The target is a PadR family transcriptional regulator from the Terrabacteria group. The site in question spans helices, strands and a short loop, and the binder is a nanobody (VHH).

Target sequence: MRARVERFSEPALLLLLRERPAHGYELLEALPDVIGETRVDMGNLYRVLRALEEDGVVRSEWHAEAPGPAKRTYELSPEGRRLLDEWATALRRSRERIDGFLERYEGR

Starting nanobody: QVQLQESGGGLVQPGGSLRLSCAASGLTGHINEQGWFRQAPGKEREFVAMINPVINSPDYADSVKGRFTISRDNGKNTVYLQMDSLKPEDTAVYYCAAIYLIPGASGSIVEKTSWGQGTQVTVSS

Structure prediction before any mutation:
Amino acid sequence: MRARVERFSEPALLLLLRERPAHGYELLEALPDVIGETRVDMGNLYRVLRALEEDGVVRSEWHAEAPGPAKRTYELSPEGRRLLDEWATALRRSRERIDGFLERYEGR
Amino acid sequence: QVQLQESGGGLVQPGGSLRLSCAASGLTGHINEQGWFRQAPGKEREFVAMINPVINSPDYADSVKGRFTISRDNGKNTVYLQMDSLKPEDTAVYYCAAIYLIPGASGSIVEKTSWGQGTQVTVSS
Repeated sequence: MRARVERFSEPALLLLLRERPAHGYELLEALPDVIGETRVDMGNLYRVLRALEEDGVVRSEWHAEAPGPAKRTYELSPEGRRLLDEWATALRRSRERIDGFLERYEGR
Repeated sequence: QVQLQESGGGLVQPGGSLRLSCAASGLTGHINEQGWFRQAPGKEREFVAMINPVINSPDYADSVKGRFTISRDNGKNTVYLQMDSLKPEDTAVYYCAAIYLIPGASGSIVEKTSWGQGTQVTVSS
């Protein structure tokens, strides 16, 4: 049984894409470190990416070299950057609530 | 280590229809996405349609939306492209592509692409 205070894979994705455009497999490999998990479910990652694209938060394009690899590249849209800023605000508020809880637990 | 076998190309008149098939074999359980690109003479190979078999989520190039439909056969690793309302600008060699993931060194992920040999689609009056 694992205790988890919060899950924030969506804001982690936006943060990674703010740093640079990326392929899906690169996000799959980078996400565990950002969210503090051992692994990320591949199907769930792709469902989240598709939903974000449908909402205009990220954009993607397919590129092919012939002969060579075909790859989908994701990038953060301007709306995605605004959403990431809103996440940062919400996460800051969540941090304050957690601090308050822990102070009370410690008997302050 | 994924092999692809295409079929279904041919010659049709403008407004006609064709259905392409792409059967995958080999490491088919590793396929992340499967679909089609196309290449007209003197042009770069361009995206047409792709489907993720795990989430069954199709994606299309803007130029074919509403006219082409990608689908897959449950229980088989075969992907179909139904092409309706064909136009002369759809004339190209259509290549099936499969994107698959295999383990790399130290548990990393390596993404591989397999291509079919291509099937000619010609739309001409």

The target's helices present Tyr25, Leu28, Glu29, Met42, Gly43, Tyr46, Arg47 and Arg50. Its strands supply Trp62, His63, Ala64, Ala70, Lys71 and Arg72, and the loop adds Gly68 and Pro69. Numbering runs sequentially along each chain and follows no antibody scheme.

Every verdict on binding is a prediction drawn from a modeled interface, so neither structures nor outcomes are measured. Each trial makes substitutions in the reference, the best nanobody so far, and is judged against it.

Q: In the binder's CDR2, Val54 grazes target Arg47, Ile55 rests on target Tyr46 and Arg47, and Asp59 forms salt bridges with target Arg50 and Arg72. What happens with asparagine in place of Val54, glutamate in place of Ile55 and leucine in place of Asp59?

A: The trial is predicted to be damaging. Glu55 pairs with target Arg47 but leaves Tyr46, Asn54 finds no steady partner, and Leu59 only brushes the target. The new charge pair probably fails to repay the lost salt bridges and nonpolar packing, though no substitution can be blamed alone.

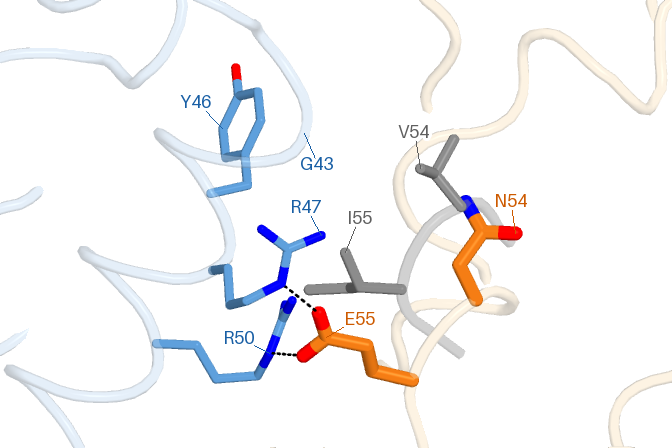
Glutamate in place of Ile55 and asparagine in place of Val54 near target Tyr46, Arg47 and Arg50, with old side chains gray, new ones orange and target residues blue. The close-ups each come from a single predicted structure, whose polar contacts are dashed; the text counts only contacts that most of the models share.

Q: Binder Ile99, in CDR3, lies against target Trp62 and Ala70. What about alanine in place of Ile99, along with asparagine in place of the salt-bridging Asp59?

A: This pair is predicted to be severely damaging. No reliable bound arrangement emerges, so there are no new contacts to read. Asparagine keeps aspartate's shape without its charge, and alanine offers little nonpolar surface; either loss could be responsible.

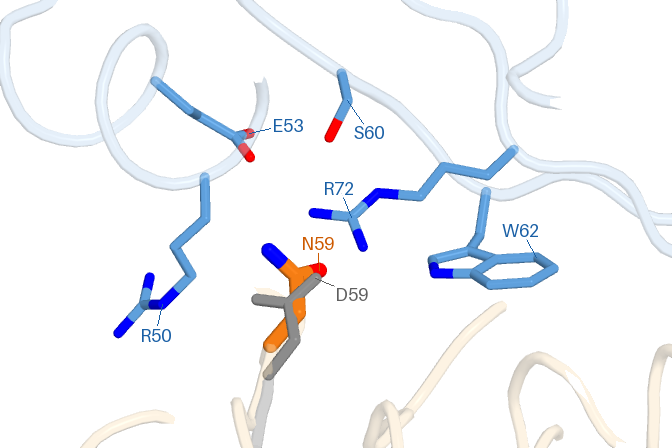
Asparagine in place of Asp59, with target Arg50, Trp62 and Arg72.

Q: Suppose the only substitution is isoleucine in place of Val54, which lightly touches target Arg47. Does an extra carbon matter?

A: It is predicted to be tolerated, leaving the reference as it is. Ile54 skims target Met42 and Gly43, apparently exchanging one marginal contact for another.

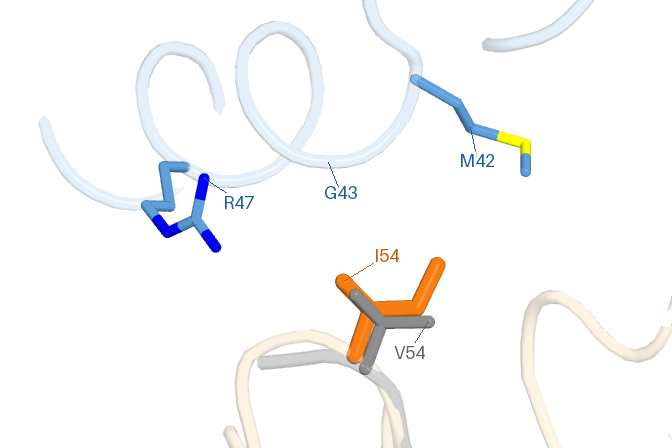
Isoleucine in place of Val54, with target Met42, Gly43 and Arg47.

Q: Binder Ser57 hydrogen-bonds to target Arg50, Asp59 pairs with target Arg50 and Arg72, and Ile99 meets target Trp62 and Ala70. What follows from glycine in place of both Ser57 and Asp59, with leucine in place of Ile99?

A: The combination is predicted to be severely damaging, and the binder cannot be placed with confidence. The glycines remove the side chains that hold target Arg50 and may loosen CDR2, while leucine's different branching could add a poor fit.

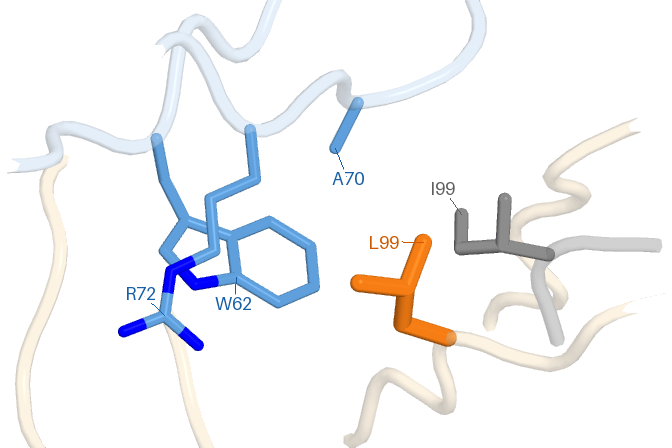
Leucine in place of Ile99, with target Trp62, Ala70 and Arg72.

Q: Binder Gly29 in CDR1 and Val110 in CDR3 have no lasting contact with the target, and Val54 just reaches target Arg47. How does the design fare with valine in place of Gly29 and isoleucine in place of both Val54 and Val110?

A: These substitutions are predicted to be severely damaging, with no trustworthy model of the complex. Since Ile54 alone is tolerated, suspicion falls on the other two or on the combination. The contacts offer no explanation, although a branched residue replacing glycine might distort CDR1.

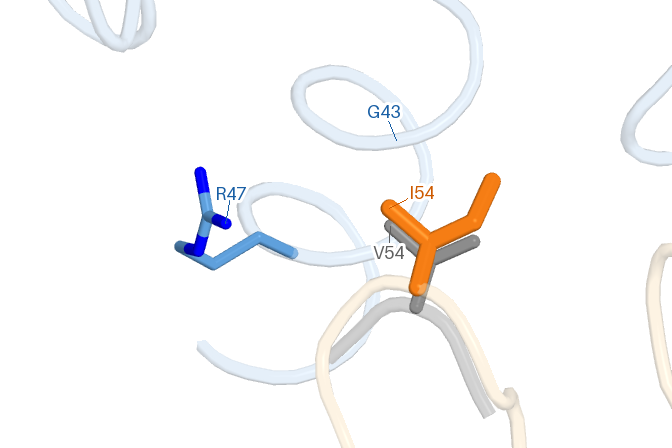
Isoleucine in place of Val54, with target Gly43 and Arg47.

Q: Binder Asn32 leans on target Tyr46, Ser57 bonds to target Arg50, and Ile99 touches target Trp62 and Ala70. What do you expect from leucine in place of Asn32, aspartate in place of Ser57 and tyrosine in place of Ile99?

A: Together they are predicted to be damaging, and the binder's position is uncertain. A tyrosine may be too bulky beside target Trp62, but this trial cannot separate the three effects.

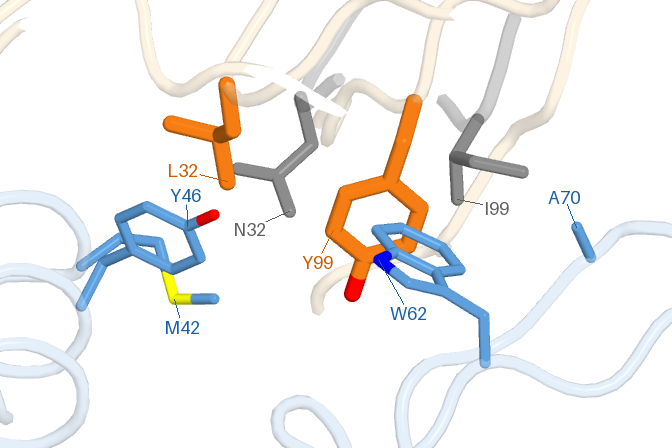
Tyrosine in place of Ile99 and leucine in place of Asn32, with target Met42, Tyr46, Trp62 and Ala70.

Q: Take glycine in place of Ser57, a partner of target Arg50, and alanine in place of Ser108, which grazes target Glu29. What do the two serines contribute?

A: Replacing them is predicted to be damaging. No dependable complex is available to inspect, but Gly57 is the likelier cause, since it gives up a side-chain hydrogen bond and adds flexibility.

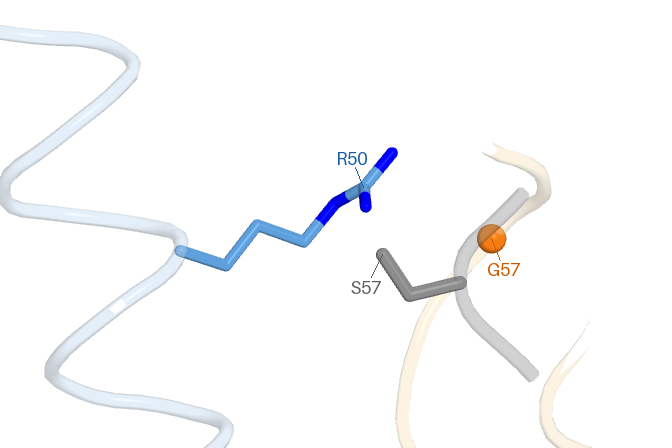
Glycine in place of Ser57, with target Arg50.

Q: Binder Ile55 sits against target Tyr46 and Arg47. How does phenylalanine in place of Ile55 suit that helix?

A: It is predicted to be severely damaging, and here one substitution is responsible. The binder finds no convincing placement, which suggests that the rigid ring does not fit where the smaller, branched isoleucine does.

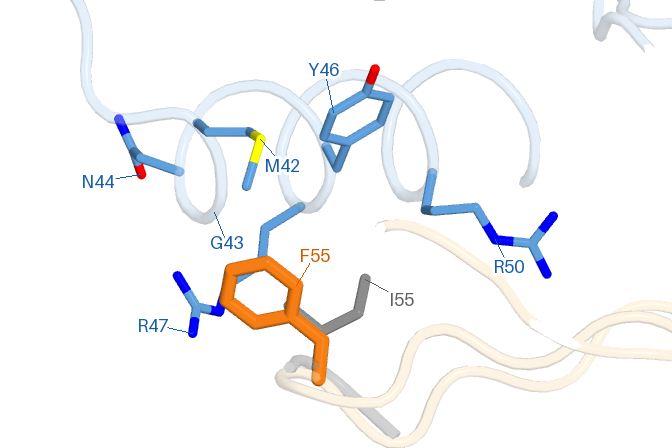
Phenylalanine in place of Ile55, laid onto the earlier design's pose near target Gly43, Tyr46, Arg47 and Arg50.

Q: Return to binder Ile99 and its neighbors, target Trp62 and Ala70. What does valine in place of Ile99 do?

A: The substitution is predicted to be advantageous, and this design replaces the starting nanobody as the reference. Val99 stays against target Trp62 but no longer packs against Ala70. That loss does not explain a gain; perhaps the shorter side chain, still branched near the backbone, fits with less strain.

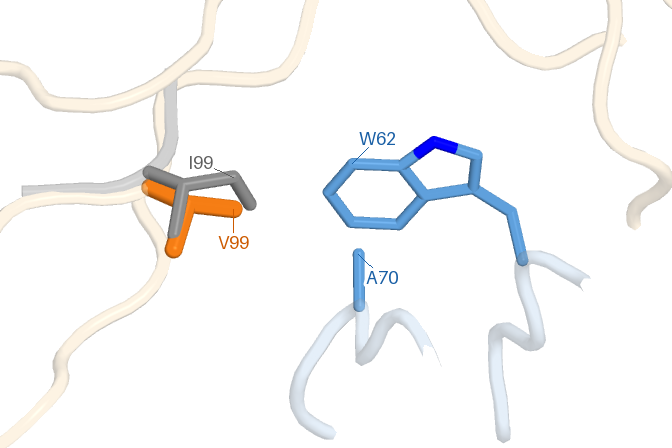
Valine in place of Ile99, with target Trp62 and Ala70.

Q: Binder Glu33 lies on target Trp62 and forms a salt bridge with target Arg72, Val54 brushes target Arg47, and Gly104 has no steady partner. What comes of phenylalanine in place of Glu33, isoleucine in place of Val54 and arginine in place of Gly104?

A: The set is predicted to be advantageous, and all three join the reference. Phe33 nestles among target Tyr46, Trp62 and Arg72, Ile54 presses on target Met42 and Tyr46, and Arg104 makes no regular contact. Binder Phe37 gains target His63, while binder Asn32 loses its packing on Tyr46. Nonpolar packing around the target's aromatic rings plausibly outweighs the lost salt bridge, but the credit belongs to the set.

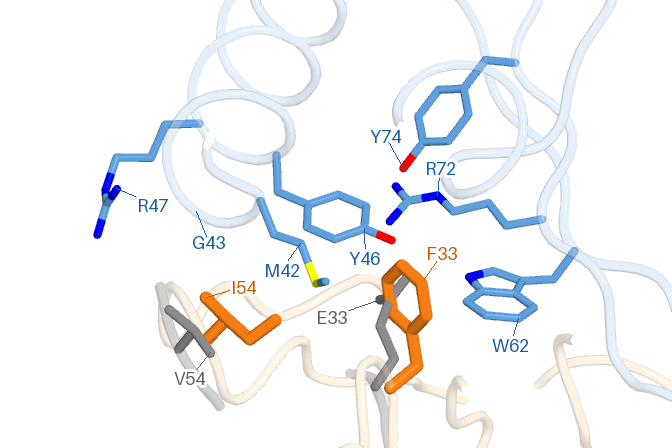
Phenylalanine in place of Glu33 and isoleucine in place of Val54, with target Met42, Tyr46, Trp62 and Arg72.

Q: Binder Ile55 now covers target Gly43, Tyr46 and Arg47, and Ser57 still hydrogen-bonds to target Arg50. What about methionine in place of Ile55 and asparagine in place of Ser57?

A: The pair is predicted to be severely damaging. Met55 keeps target Tyr46 and Arg47 but loses Gly43, and Asn57 touches Arg50 without the hydrogen bond. Binder Ile54 also leaves target Met42, and the backbone of binder Pro58 releases Arg50. CDR2 seems to sit less snugly along the helix.

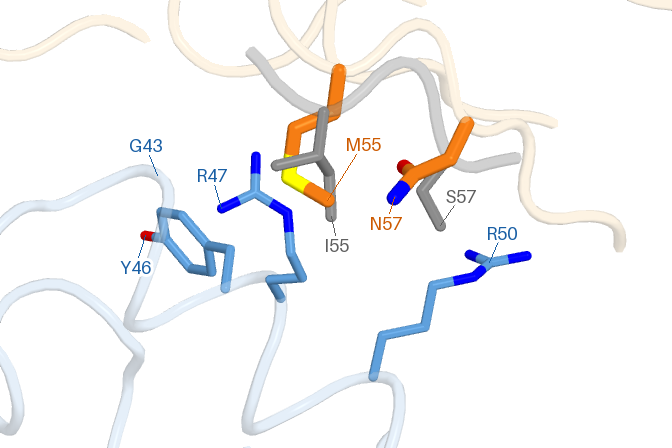
Methionine in place of Ile55 and asparagine in place of Ser57, with target Gly43, Tyr46, Arg47 and Arg50.

Q: What if aspartate in place of Ser57 comes alone, changing the side chain that hydrogen-bonds to target Arg50?

A: It is predicted to be tolerated, and the reference keeps serine. Asp57 lies against Arg50 and forms a salt bridge with it. The cost of stripping water from the charges may cancel any gain over the hydrogen bond.

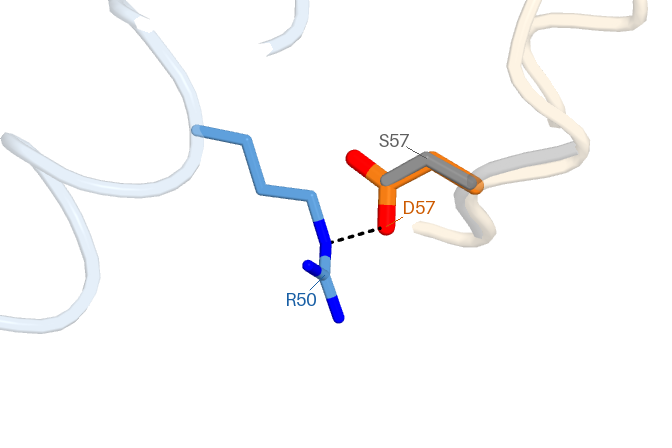
Aspartate in place of Ser57, with target Arg50.

Q: Binder Pro58 bonds through its backbone to target Arg50, while Ile109 has both packing and a backbone hydrogen bond with target Glu29. How do lysine in place of Pro58 and threonine in place of Ile109 fare?

A: They are predicted to be tolerated and are not carried forward. The backbone bonds survive, Thr109 trades packing for a further hydrogen bond to Glu29, and binder Phe37 loses target His63. Bonds made through the backbone probably leave some freedom in the side chain.

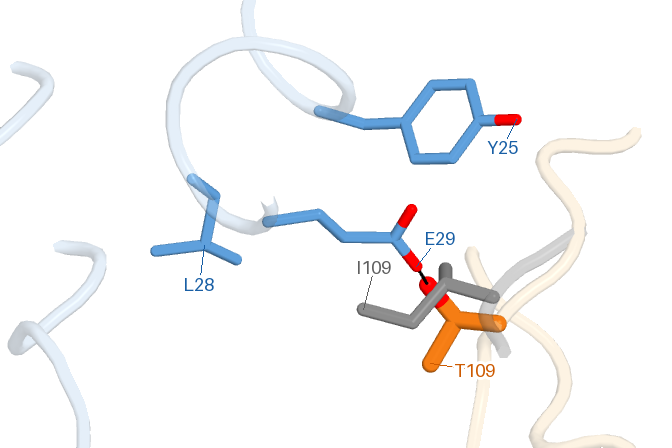
Threonine in place of Ile109, with target Tyr25, Leu28 and Glu29.

Q: Consider tryptophan in place of Pro58, whose backbone holds target Arg50, and histidine in place of Ser108, at the edge of target Glu29. What does the added bulk do?

A: Very little: the trial is predicted to be tolerated, and the reference stands. Trp58 keeps the backbone bond and His108 still only skims Glu29, so neither ring appears to add useful contact.

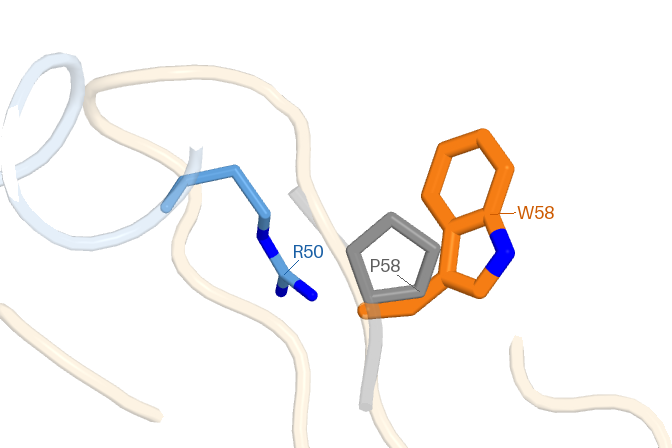
Tryptophan in place of Pro58, with target Arg50.

Q: Binder Pro53 has no consistent contact with the target, whereas Ser57 bonds to target Arg50. What happens with leucine in place of Pro53 and aspartate in place of Ser57?

A: This pairing is predicted to be advantageous, and both enter the reference. Asp57 again forms its salt bridge with Arg50, while Leu53 has no steady partner. Because Asp57 alone makes no clear difference, the gain seems to require Leu53, by itself or with the aspartate. The contacts do not show why, though removing proline may let CDR2 settle more comfortably.

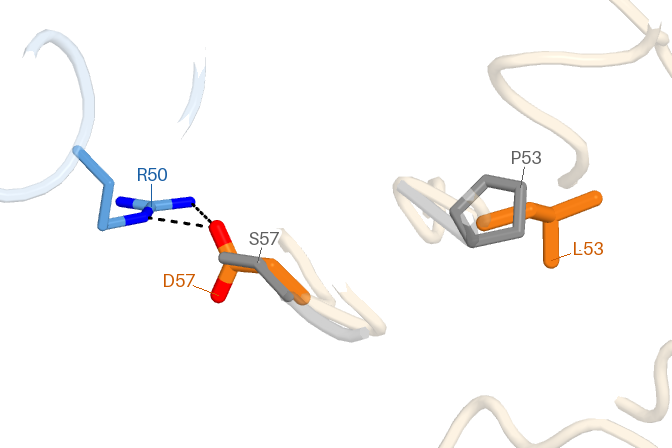
Aspartate in place of Ser57 and leucine in place of Pro53, with target Arg50.

Q: In CDR3, binder Thr113 rests on target Pro69 and hydrogen-bonds to the backbone of target Ala70. What is the effect of isoleucine in place of Thr113?

A: It is predicted to be severely damaging. Ile113 touches Pro69 and Ala70 but has no hydroxyl for the hydrogen bond. Farther away, binder Asn32 loses a hydrogen bond to target Tyr46, and binder Phe37 and Ile109 part from target His63 and Leu28, respectively. The hydroxyl likely helps keep the wider interface aligned.

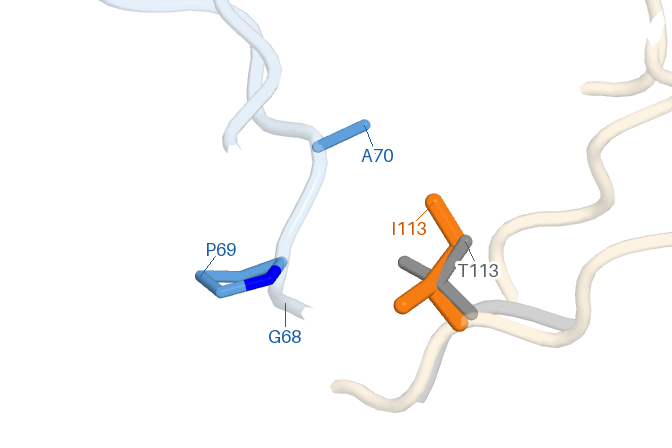
Isoleucine in place of Thr113, with target Gly68, Pro69 and Ala70.

Q: In the reference, binder Asn32 hydrogen-bonds to target Tyr46. What would you expect of serine in place of Asn32?

A: Serine is predicted to be tolerated, and the reference is unchanged. Ser32 gives up the bond and merely brushes target Met42, suggesting that this hydrogen bond contributes little.

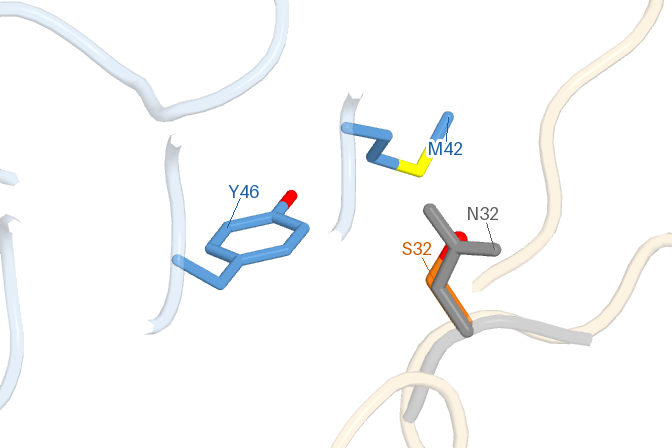
Serine in place of Asn32, with target Met42 and Tyr46.

The best design overall carries Phe33, Leu53, Ile54, Asp57, Val99 and Arg104. Together these substitutions are predicted to be strongly advantageous over the start, and the interface is modeled with confidence.

Final nanobody: QVQLQESGGGLVQPGGSLRLSCAASGLTGHINFQGWFRQAPGKEREFVAMINLIINDPDYADSVKGRFTISRDNGKNTVYLQMDSLKPEDTAVYYCAAVYLIPRASGSIVEKTSWGQGTQVTVSS

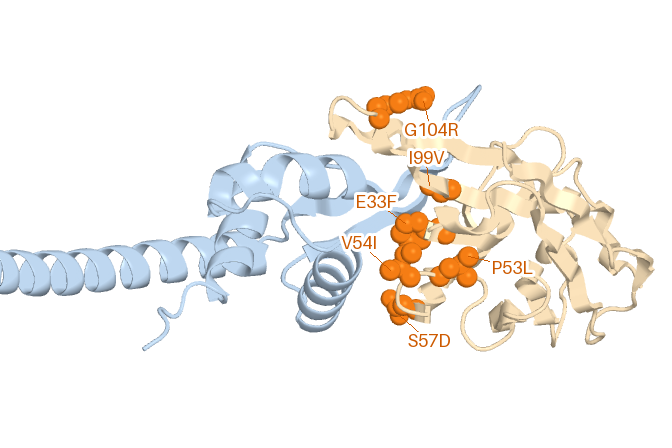
The whole final complex, with the target pale blue, the binder pale orange and the side chains that differ from the start as orange spheres.

What, then, does this target want from a binder? The predictions favor a nonpolar cradle for target Trp62, built from binder Phe33, Val99 and Met50 with framework Phe37 and Phe47. At position 99, valine is preferred to isoleucine, while alanine, leucine and tyrosine appear only in damaging combinations. Against target Tyr46, the favored design places branched aliphatic side chains, binder Ile54 and Ile55.

Around that core, the predictions favor polar partners: serine or aspartate at binder position 57 for target Arg50, with aspartate doing best alongside Leu53; Asp59 for target Arg72; and the hydroxyl of Thr113 for the backbone of target Ala70. Binder Leu101, Glu111 and Trp115 also line the interface, though no trial tests them, and positions 32, 58, 108 and 109 accept some variation.

The predictions argue most directly against phenylalanine at binder position 55 and isoleucine at 113. Less certainly, since the evidence comes from combined substitutions, they also disfavor glutamate or methionine at 55, glycine or asparagine at 57, and loss of the negative charge at 59.